# A nanobody against a cyanobacterial DUF5615 protein

## The starting interface

The target was a DUF5615 domain-containing protein from Cyanobacteriota, possibly one domain of a larger protein.

Target sequence: MSAIRLYIDEDSMDKDLIRALRARNVDVITVLETETEGQLDEEQLNLATSQNRVLYSHNIADFCQLHTEFIAEGKTHAGIALLSQDYSIGEQLRAILGLIATKTAEEMQNQLEFLSKYLRNG

Starting nanobody: QVQLVESGGGLVQPGGSLRLSCAASGFSVSDYFFNWYRQVPGQGLEWVTSIDPDDGPAYADSVKGRFTVSRDNPKSTVSLQMNSLKPEDTGVYYCMAVGNSPSSPVHWGQGTQVTVSS

Predicted complex (target, then binder):
Amino acid sequence: MSAIRLYIDEDSMDKDLIRALRARNVDVITVLETETEGQLDEEQLNLATSQNRVLYSHNIADFCQLHTEFIAEGKTHAGIALLSQDYSIGEQLRAILGLIATKTAEEMQNQLEFLSKYLRNG
Amino acid sequence: QVQLVESGGGLVQPGGSLRLSCAASGFSVSDYFFNWYRQVPGQGLEWVTSIDPDDGPAYADSVKGRFTVSRDNPKSTVSLQMNSLKPEDTGVYYCMAVGNSPSSPVHWGQGTQVTVSS
């Protein structure tokens, strides 16, 4: 069983969020750190998967569609975690930490999670 | 035999409410990610809402605050409560289920018509 490691896609990068995650020892990388800017959503998902990282994104409809296509085509991924950008950075941090506290990396294989559920008890 | 059957559609006036139901059979619903899509006349298929296996919901901006998705795993159903309906919500609403592995097929229902009109 392994702790979740994150990949934050290009459209969801926020310097304050990344700093807050790293201050809590969350293993997170961004598209800038991989030098893969401008890649399509599928290419980002495949890159995250190759590194055994759960992809974090605000692009809910796009990644719901992509997940559906992967499953239909027999493709696999290491996990997708989605949250609306309408949530504050503090709320995004709390939601991500809720996922990490609840799920392992192995449990996220081929899973899509909406992180808003981790904010309802707060 | 796997089936998804939508129900609850109909004609309703603007501002009214409808509750759609998606009844699943032939598979264990607890591990499935469920979606509601709609086909609006003159537009393509539009994502409306989804609910993950742990009851986490997500909504399109156009329906946030008006629609609520829920699931009842013991009854093998997913429901969509639609409040404050608008003419632009008119369309055929489809329930769709996605498994959690490449061997889990995608399942679509036949759709149910929702018409919001005076």
């Amino acid at each position: 069983m392994s702790a979740i490691r994150l990949y934050i896609d290009e459209d969801s990068m926020d310097k304050d969020l990344i700093r807050a995650l790293r201050a809590r020892n969350v293993d997170v990388i961004t598209v800038l750190e991989t030098e893969t800017e401008g890649q399509l959503d599928e290419e980002q998902l495949n890159l995250a998967t190759s590194q055994n990282r759960v992809l974090y994104s605000h692009n809910i409809a796009d990644f719901c569609q992509l997940h559906t296509e992967f499953i239909a085509e027999g493709k696999t991924h290491a996990g997708i975690a989605l949250l609306s950008q309408d949530y504050s950075i503090g709320e995004q941090l709390r939601a991500i930490l809720g996922l990490i506290a609840t799920k392992t990396a192995e449990e996220m294989q081929n899973q899509l999670e909406f992180l808003s559920k981790y904010l309802r008890n707060g | 035999q796997v089936q998804l059957v939508e129900s609850g559609g109909g004609l309703v006036q603007p501002g009214g409410s409808l509750r759609l139901s998606c009844a699943a059979s032939g598979f264990s619903v607890s591990d499935y990610f469920f979606n509601w899509y709609r086909q609006v006349p003159g537009q393509g298929l539009e994502w409306v809402t989804s609910i993950d296996p742990d009851d986490g919901p997500a909504y399109a901006d156009s329906v946030k605050g008006r629609f609520t998705v829920s699931r009842d795993n013991p009854k093998s159903t997913v429901s969509l409560q639609m409040n404050s309906l608008k003419p632009e919500d008119t369309g055929v609403y489809y329930c769709m289920a996605v498994g959690n592995s490449p061997s889990s097929p995608v399942h679509w229902g036949q759709g149910t018509q929702v018409t919001v009109s005076s």

All structures and binding outcomes here came from computation, and none was measured. Residues are numbered sequentially along each chain, without an antibody numbering scheme.

The nanobody lay across a target helix and a neighboring strand. Its CDR1 residue Phe33 bridged the two, touching Cys64, His67, Leu112 and Phe114. CDR2 gathered around the target's Phe114 and reached Lys103, Lys117 and Arg120, while CDR3 covered Thr68, Ile71, Ala72 and the following loop. From the framework, Trp47 rested on the start of the helix and Lys64 paired with the target's Asp86.

Each step applied one or more swaps to the working design, the best so far, and was compared with it.

## Across the binding loops

The first step combined F33V, D55Y and P102D, and the design ranked far lower. It had no reliable docked position. The swaps shortened the bridging Phe33, replaced a residue whose backbone bonded to the target's Arg120, and put charge where proline had met the target's Gly74 and Thr76. Their effects could not be separated.

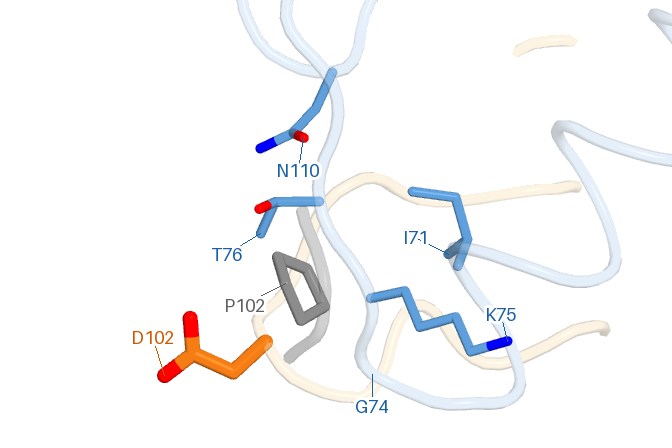
P102D overlaid on the earlier pose near target Gly74 and Thr76, with the old side chain gray, the new one orange and target residues blue. Each close-up shows one of several predicted models, with close polar atoms joined by dashes; the text counts only contacts that most of the models share.

D52W, G99V and S104L together were also strongly disfavored by the calculation, with no dependable pose. Binder Asp52 had bonded to the backbone of Phe114 and formed a salt bridge with Lys117, while Gly99 and Ser104 only grazed the target helix. All three swaps added bulk, so crowding was a possible cause.

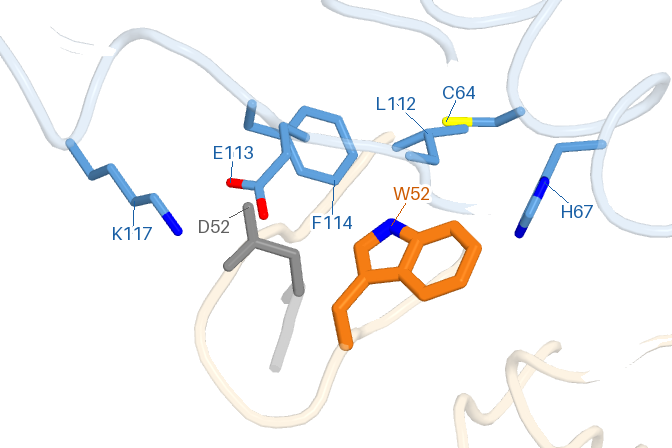
D52W beside target Glu113, Phe114 and Lys117.

With D54E, G56E and S101R, the modelled interface improved greatly, and this became the working design. Binder Gly56 had hardly reached the target. Glu56 lay against Phe114, Ser116, Lys117 and Arg120, hydrogen-bonded to Ser116 and the Lys117 backbone, and formed a salt bridge with Arg120. Binder Glu54 kept the existing salt bridges to Lys103 and Lys117, and Arg101 stayed peripheral. An acid suited this basic patch, making Glu56 the likeliest contributor, though the swaps came as a set.

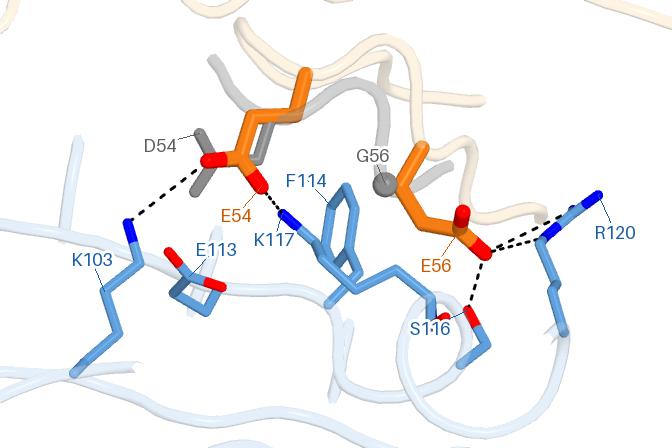
G56E and D54E among target Lys103, Phe114, Ser116, Lys117 and Arg120.

## CDR3 beside the helix

S104Q ranked far lower. Both side chains only brushed the target's Ile71, but binder Ser103 lost its backbone hydrogen bond to Ile71, Val106 shifted from Thr68 toward Ile71, and Glu54 lost its link to Lys103. The longer side chain may have disturbed how CDR3 sat.

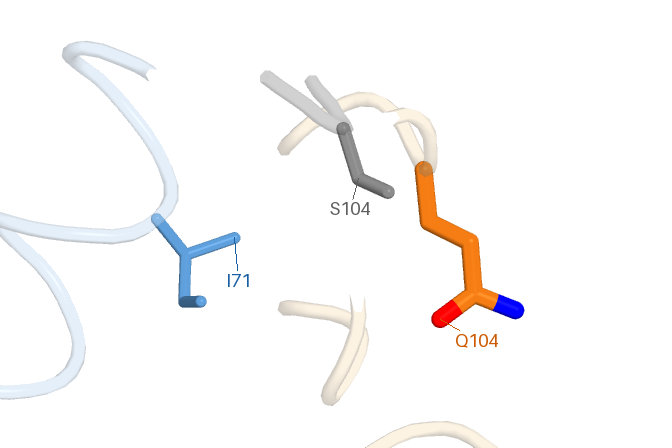
S104Q next to target Ile71.

The calculation favored R101Y, which was carried forward. Arginine and tyrosine each made only marginal contact with the target's Ile71, so the contacts did not explain the gain.

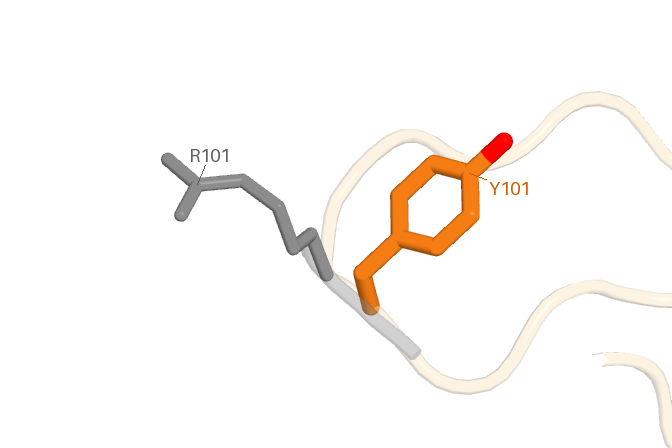
R101Y, with no target residue close enough to be drawn.

## The strand and the patches on either side

F33K was heavily disfavored. Binder Phe33 had rested on the strand residues Leu112 and Phe114, and the lysine variant could not be placed with confidence. Burying a charge against those nonpolar side chains was probably costly.

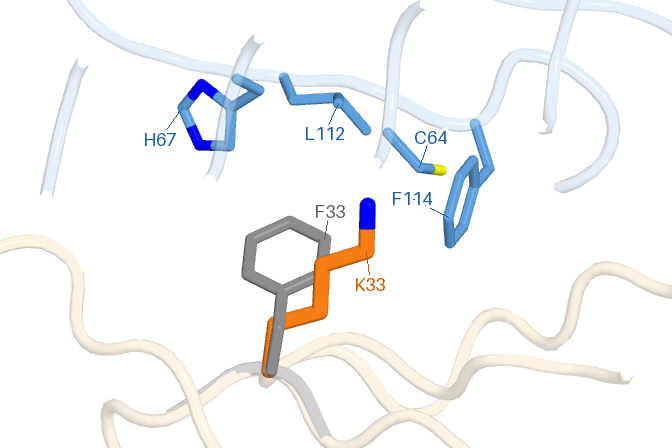
F33K overlaid on the earlier pose near target Leu112 and Phe114.

With E56Y, the modelled interface deteriorated. Tyrosine still leaned on the target's Lys117 but gave up both hydrogen bonds, the Arg120 salt bridge and the rest of the glutamate's packing. This single swap supported a real role for binder Glu56 in the model.

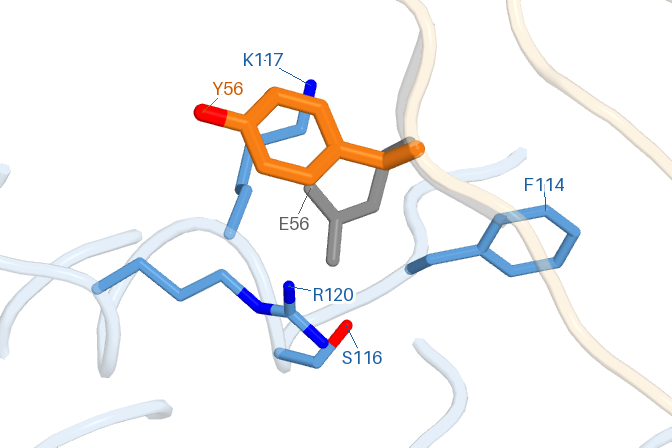
E56Y facing target Phe114, Ser116, Lys117 and Arg120.

P102N left the ranking about level, and proline stayed. This CDR3 position traded contact with the target's Asn110 for Gly74, while binder Val106 came away from Ala72. The loop edge seemed to tolerate a small polar residue.

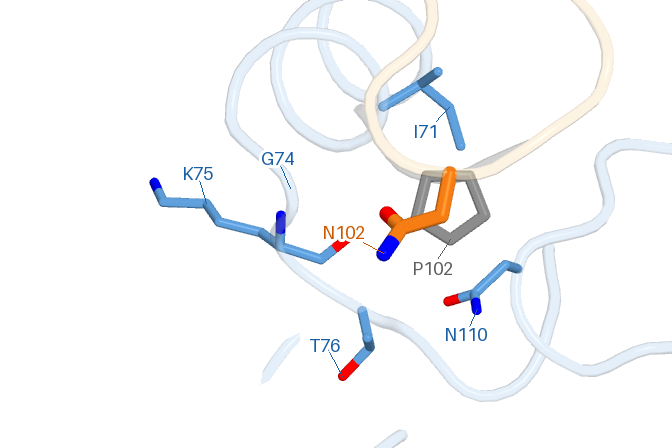
P102N near target Gly74, Thr76 and Asn110.

E56F ranked lower. The ring touched the target's Lys117 and Arg120 but could supply neither the glutamate's hydrogen bonds nor its charge. As with tyrosine, aromatic packing appeared a poor substitute for those polar contacts.

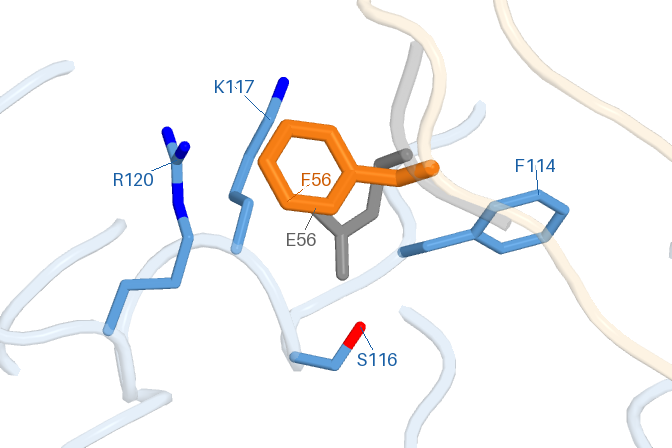
E56F facing target Ser116, Lys117 and Arg120.

F33M improved the modelled interface and joined the working design. Methionine kept the contact with the target's Phe114 and dropped that with Leu112, so added contact was not the explanation. A flexible, uncharged chain may have fitted more easily than the ring while avoiding lysine's charge.

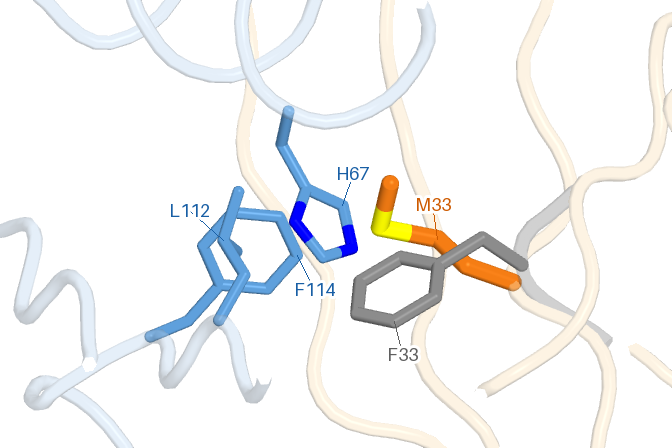
F33M beside target His67, Leu112 and Phe114.

D52I made no appreciable difference to the ranking and was not kept. Isoleucine still lay on the target's Phe114, although binder positions 52 and 54 both lost their salt bridges to Lys117. Binder Met33 moved from Phe114 to Cys64 and Leu112. Either that repacking compensated or the salt bridges contributed little.

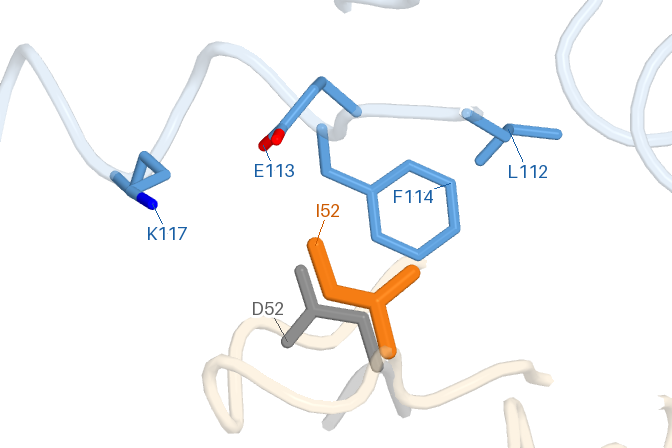
D52I beside target Leu112, Phe114 and Lys117.

## CDR2 and CDR3 contacts

The combination of E56F, P102G and V106L ranked far lower. No trustworthy pose emerged. Beyond removing the binder's Glu56, already costly alone, it took away the proline lying on the target's Gly74, Thr76 and Asn110 and enlarged the valine on Thr68 and Ala72.

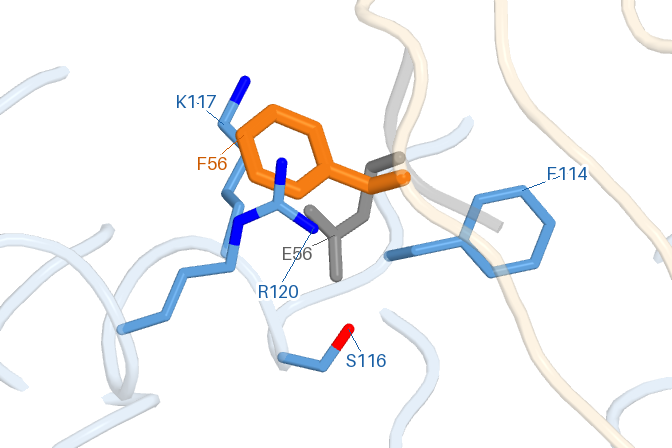
E56F near target Phe114, Ser116, Lys117 and Arg120.

S104R caused a large deterioration in the modelled interface. Arginine reached the target's Asn110, but binder Val98 left Thr68 and framework Lys64 lost a hydrogen bond to the target's Ser84. As with glutamine, a longer residue here came with distant losses, suggesting that the nanobody had shifted.

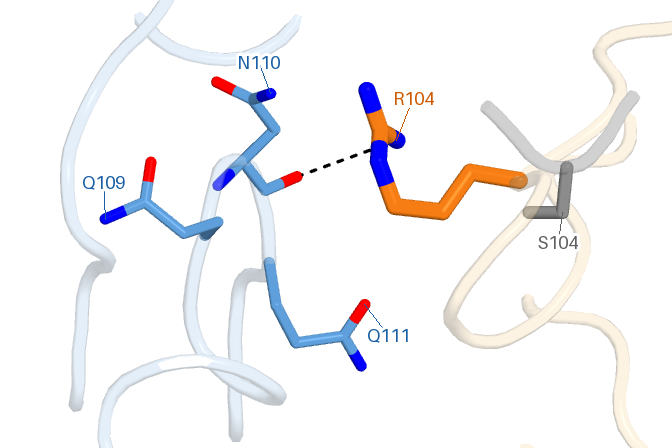
S104R near target Gln109, Asn110 and Gln111, with the old binder overlaid on the new pose.

The calculation strongly disfavored S50R. Binder Ser50 had sat directly against the target's Phe114, and the arginine variant had no reliable pose. There was probably little room for a long, charged chain on this nonpolar surface.

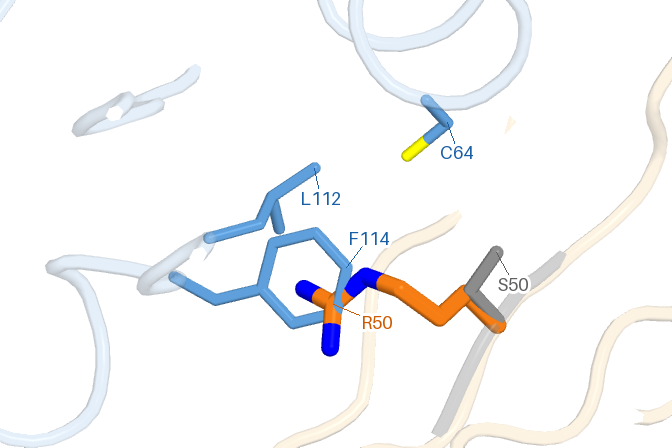
S50R overlaid on the earlier pose near target Cys64, Leu112 and Phe114.

Together, E56Q, A58L and V106L ranked far lower, and the docking became uncertain. The swaps neutralized the partner of the target's Arg120 and enlarged two small residues, one on Phe114 and one on Thr68 and Ala72. Lost charge, crowding or both could have been responsible.

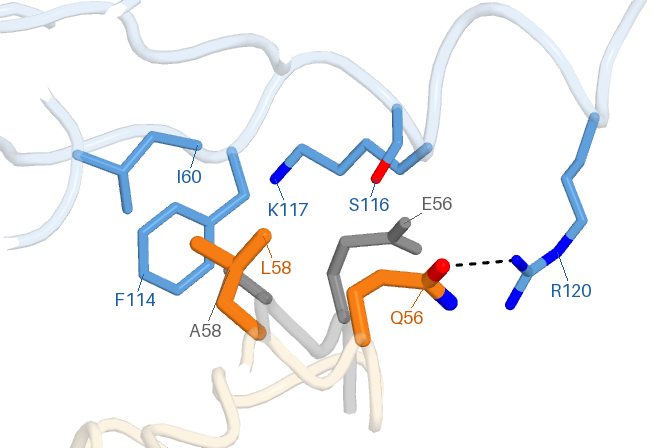
E56Q and A58L near target Ile60, Phe114, Lys117 and Arg120.

## Around Phe114, Lys117 and Ile71

With D52E, the modelled interface deteriorated sharply. Glutamate kept the Phe114 packing and Lys117 salt bridge, and even bonded to the Phe114 backbone. However, it came close to the target's acidic Glu113, and binder Met33 lost Phe114. Since isoleucine had been tolerated, the trouble may have been the longer reach of the negative charge.

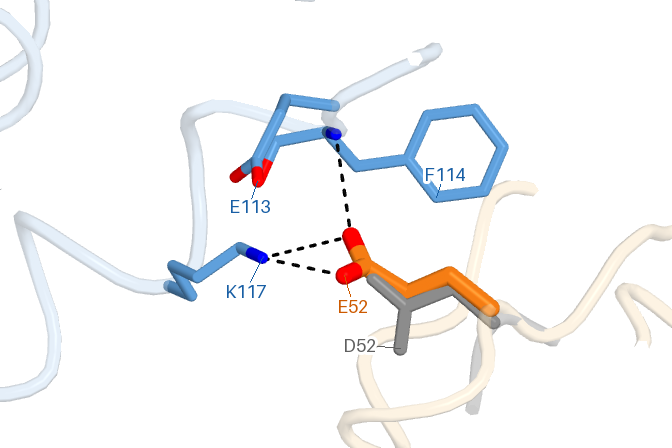
D52E beside target Glu113, Phe114 and Lys117.

E54Q ranked about the same, so glutamate remained. Glutamine gave up the salt bridge to the target's Lys117 but also removed a like-charge approach to Glu113. The two effects may have cancelled.

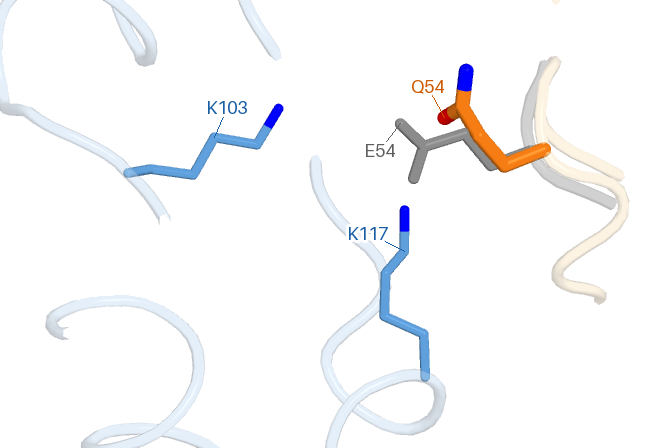
E54Q near target Lys103 and Lys117.

E56G, S103G and V106P were strongly disfavored as a group and gave no credible pose. The binder lost its Glu56 side chain, while glycine and proline may have reshaped CDR3 where it bonded to the target's Ile71 and covered Thr68 and Ala72.

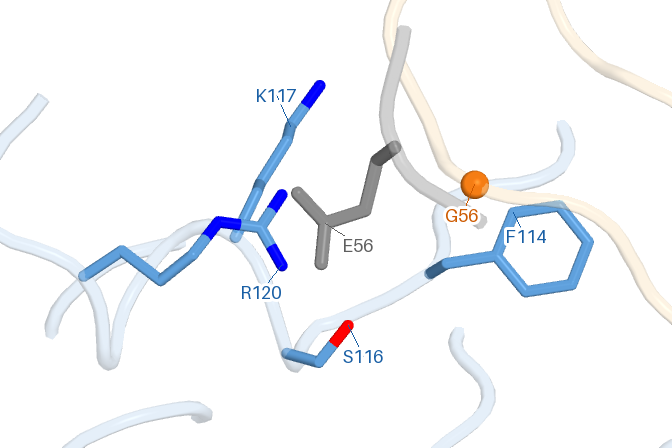
E56G near target Phe114, Ser116, Lys117 and Arg120.

For D52F, M96L and S103P, the ranking fell steeply and the placement was unreliable. The swaps crowded a ring toward the target's Phe114, branched the residue on Thr68, and removed the backbone NH at the position that had bonded to Ile71. No single cause could be assigned.

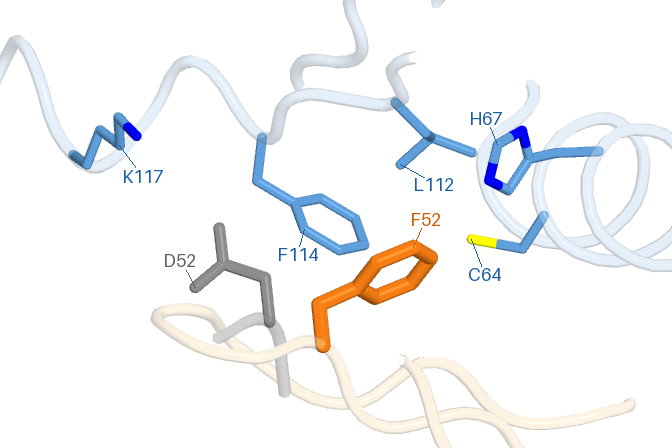
D52F near target His67, Leu112, Phe114 and Lys117.

## What the target asks of a binder

The best design carried F33M, D54E, G56E and S101Y. It ranked far higher than the start and had a confidently predicted interface.

Final nanobody: QVQLVESGGGLVQPGGSLRLSCAASGFSVSDYMFNWYRQVPGQGLEWVTSIDPEDEPAYADSVKGRFTVSRDNPKSTVSLQMNSLKPEDTGVYYCMAVGNYPSSPVHWGQGTQVTVSS

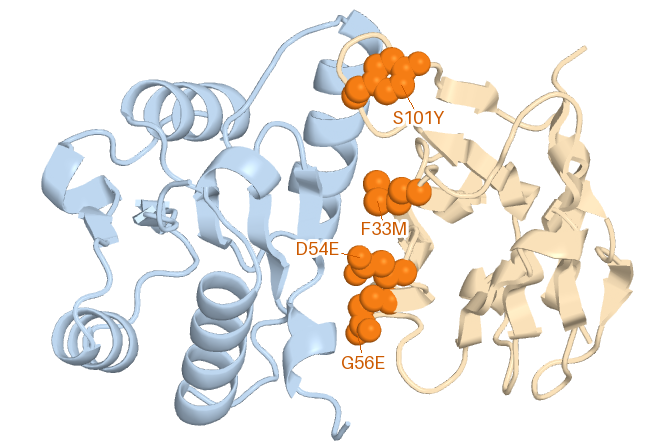
The final complex, with the target pale blue, the binder pale orange and the side chains that differ from the start as orange spheres.

The target's Phe114 was the hub, touched by binder positions 33, 50, 52, 56 and 58. The predictions favored flexible, nonpolar methionine at 33, small serine at 50, and compact aspartate or isoleucine at 52. Next to this hub, they favored glutamate at 56 to engage Ser116, Lys117 and Arg120, whereas charge at 54 was dispensable.

On the target helix, the favored designs kept binder Trp47 on Ile60 and Ala61, and Met96, Val98 and Val106 across Thr68, Ile71 and Ala72, although none of these was varied alone. They also kept Ser103's backbone bond to Ile71 and a small serine at 104. Tyrosine was preferred to arginine at 101, and 102 accepted proline or asparagine.

The predictions argued against long basic side chains at 33 or 50, a longer acid at 52, aromatic rings at 56, and long side chains at 104.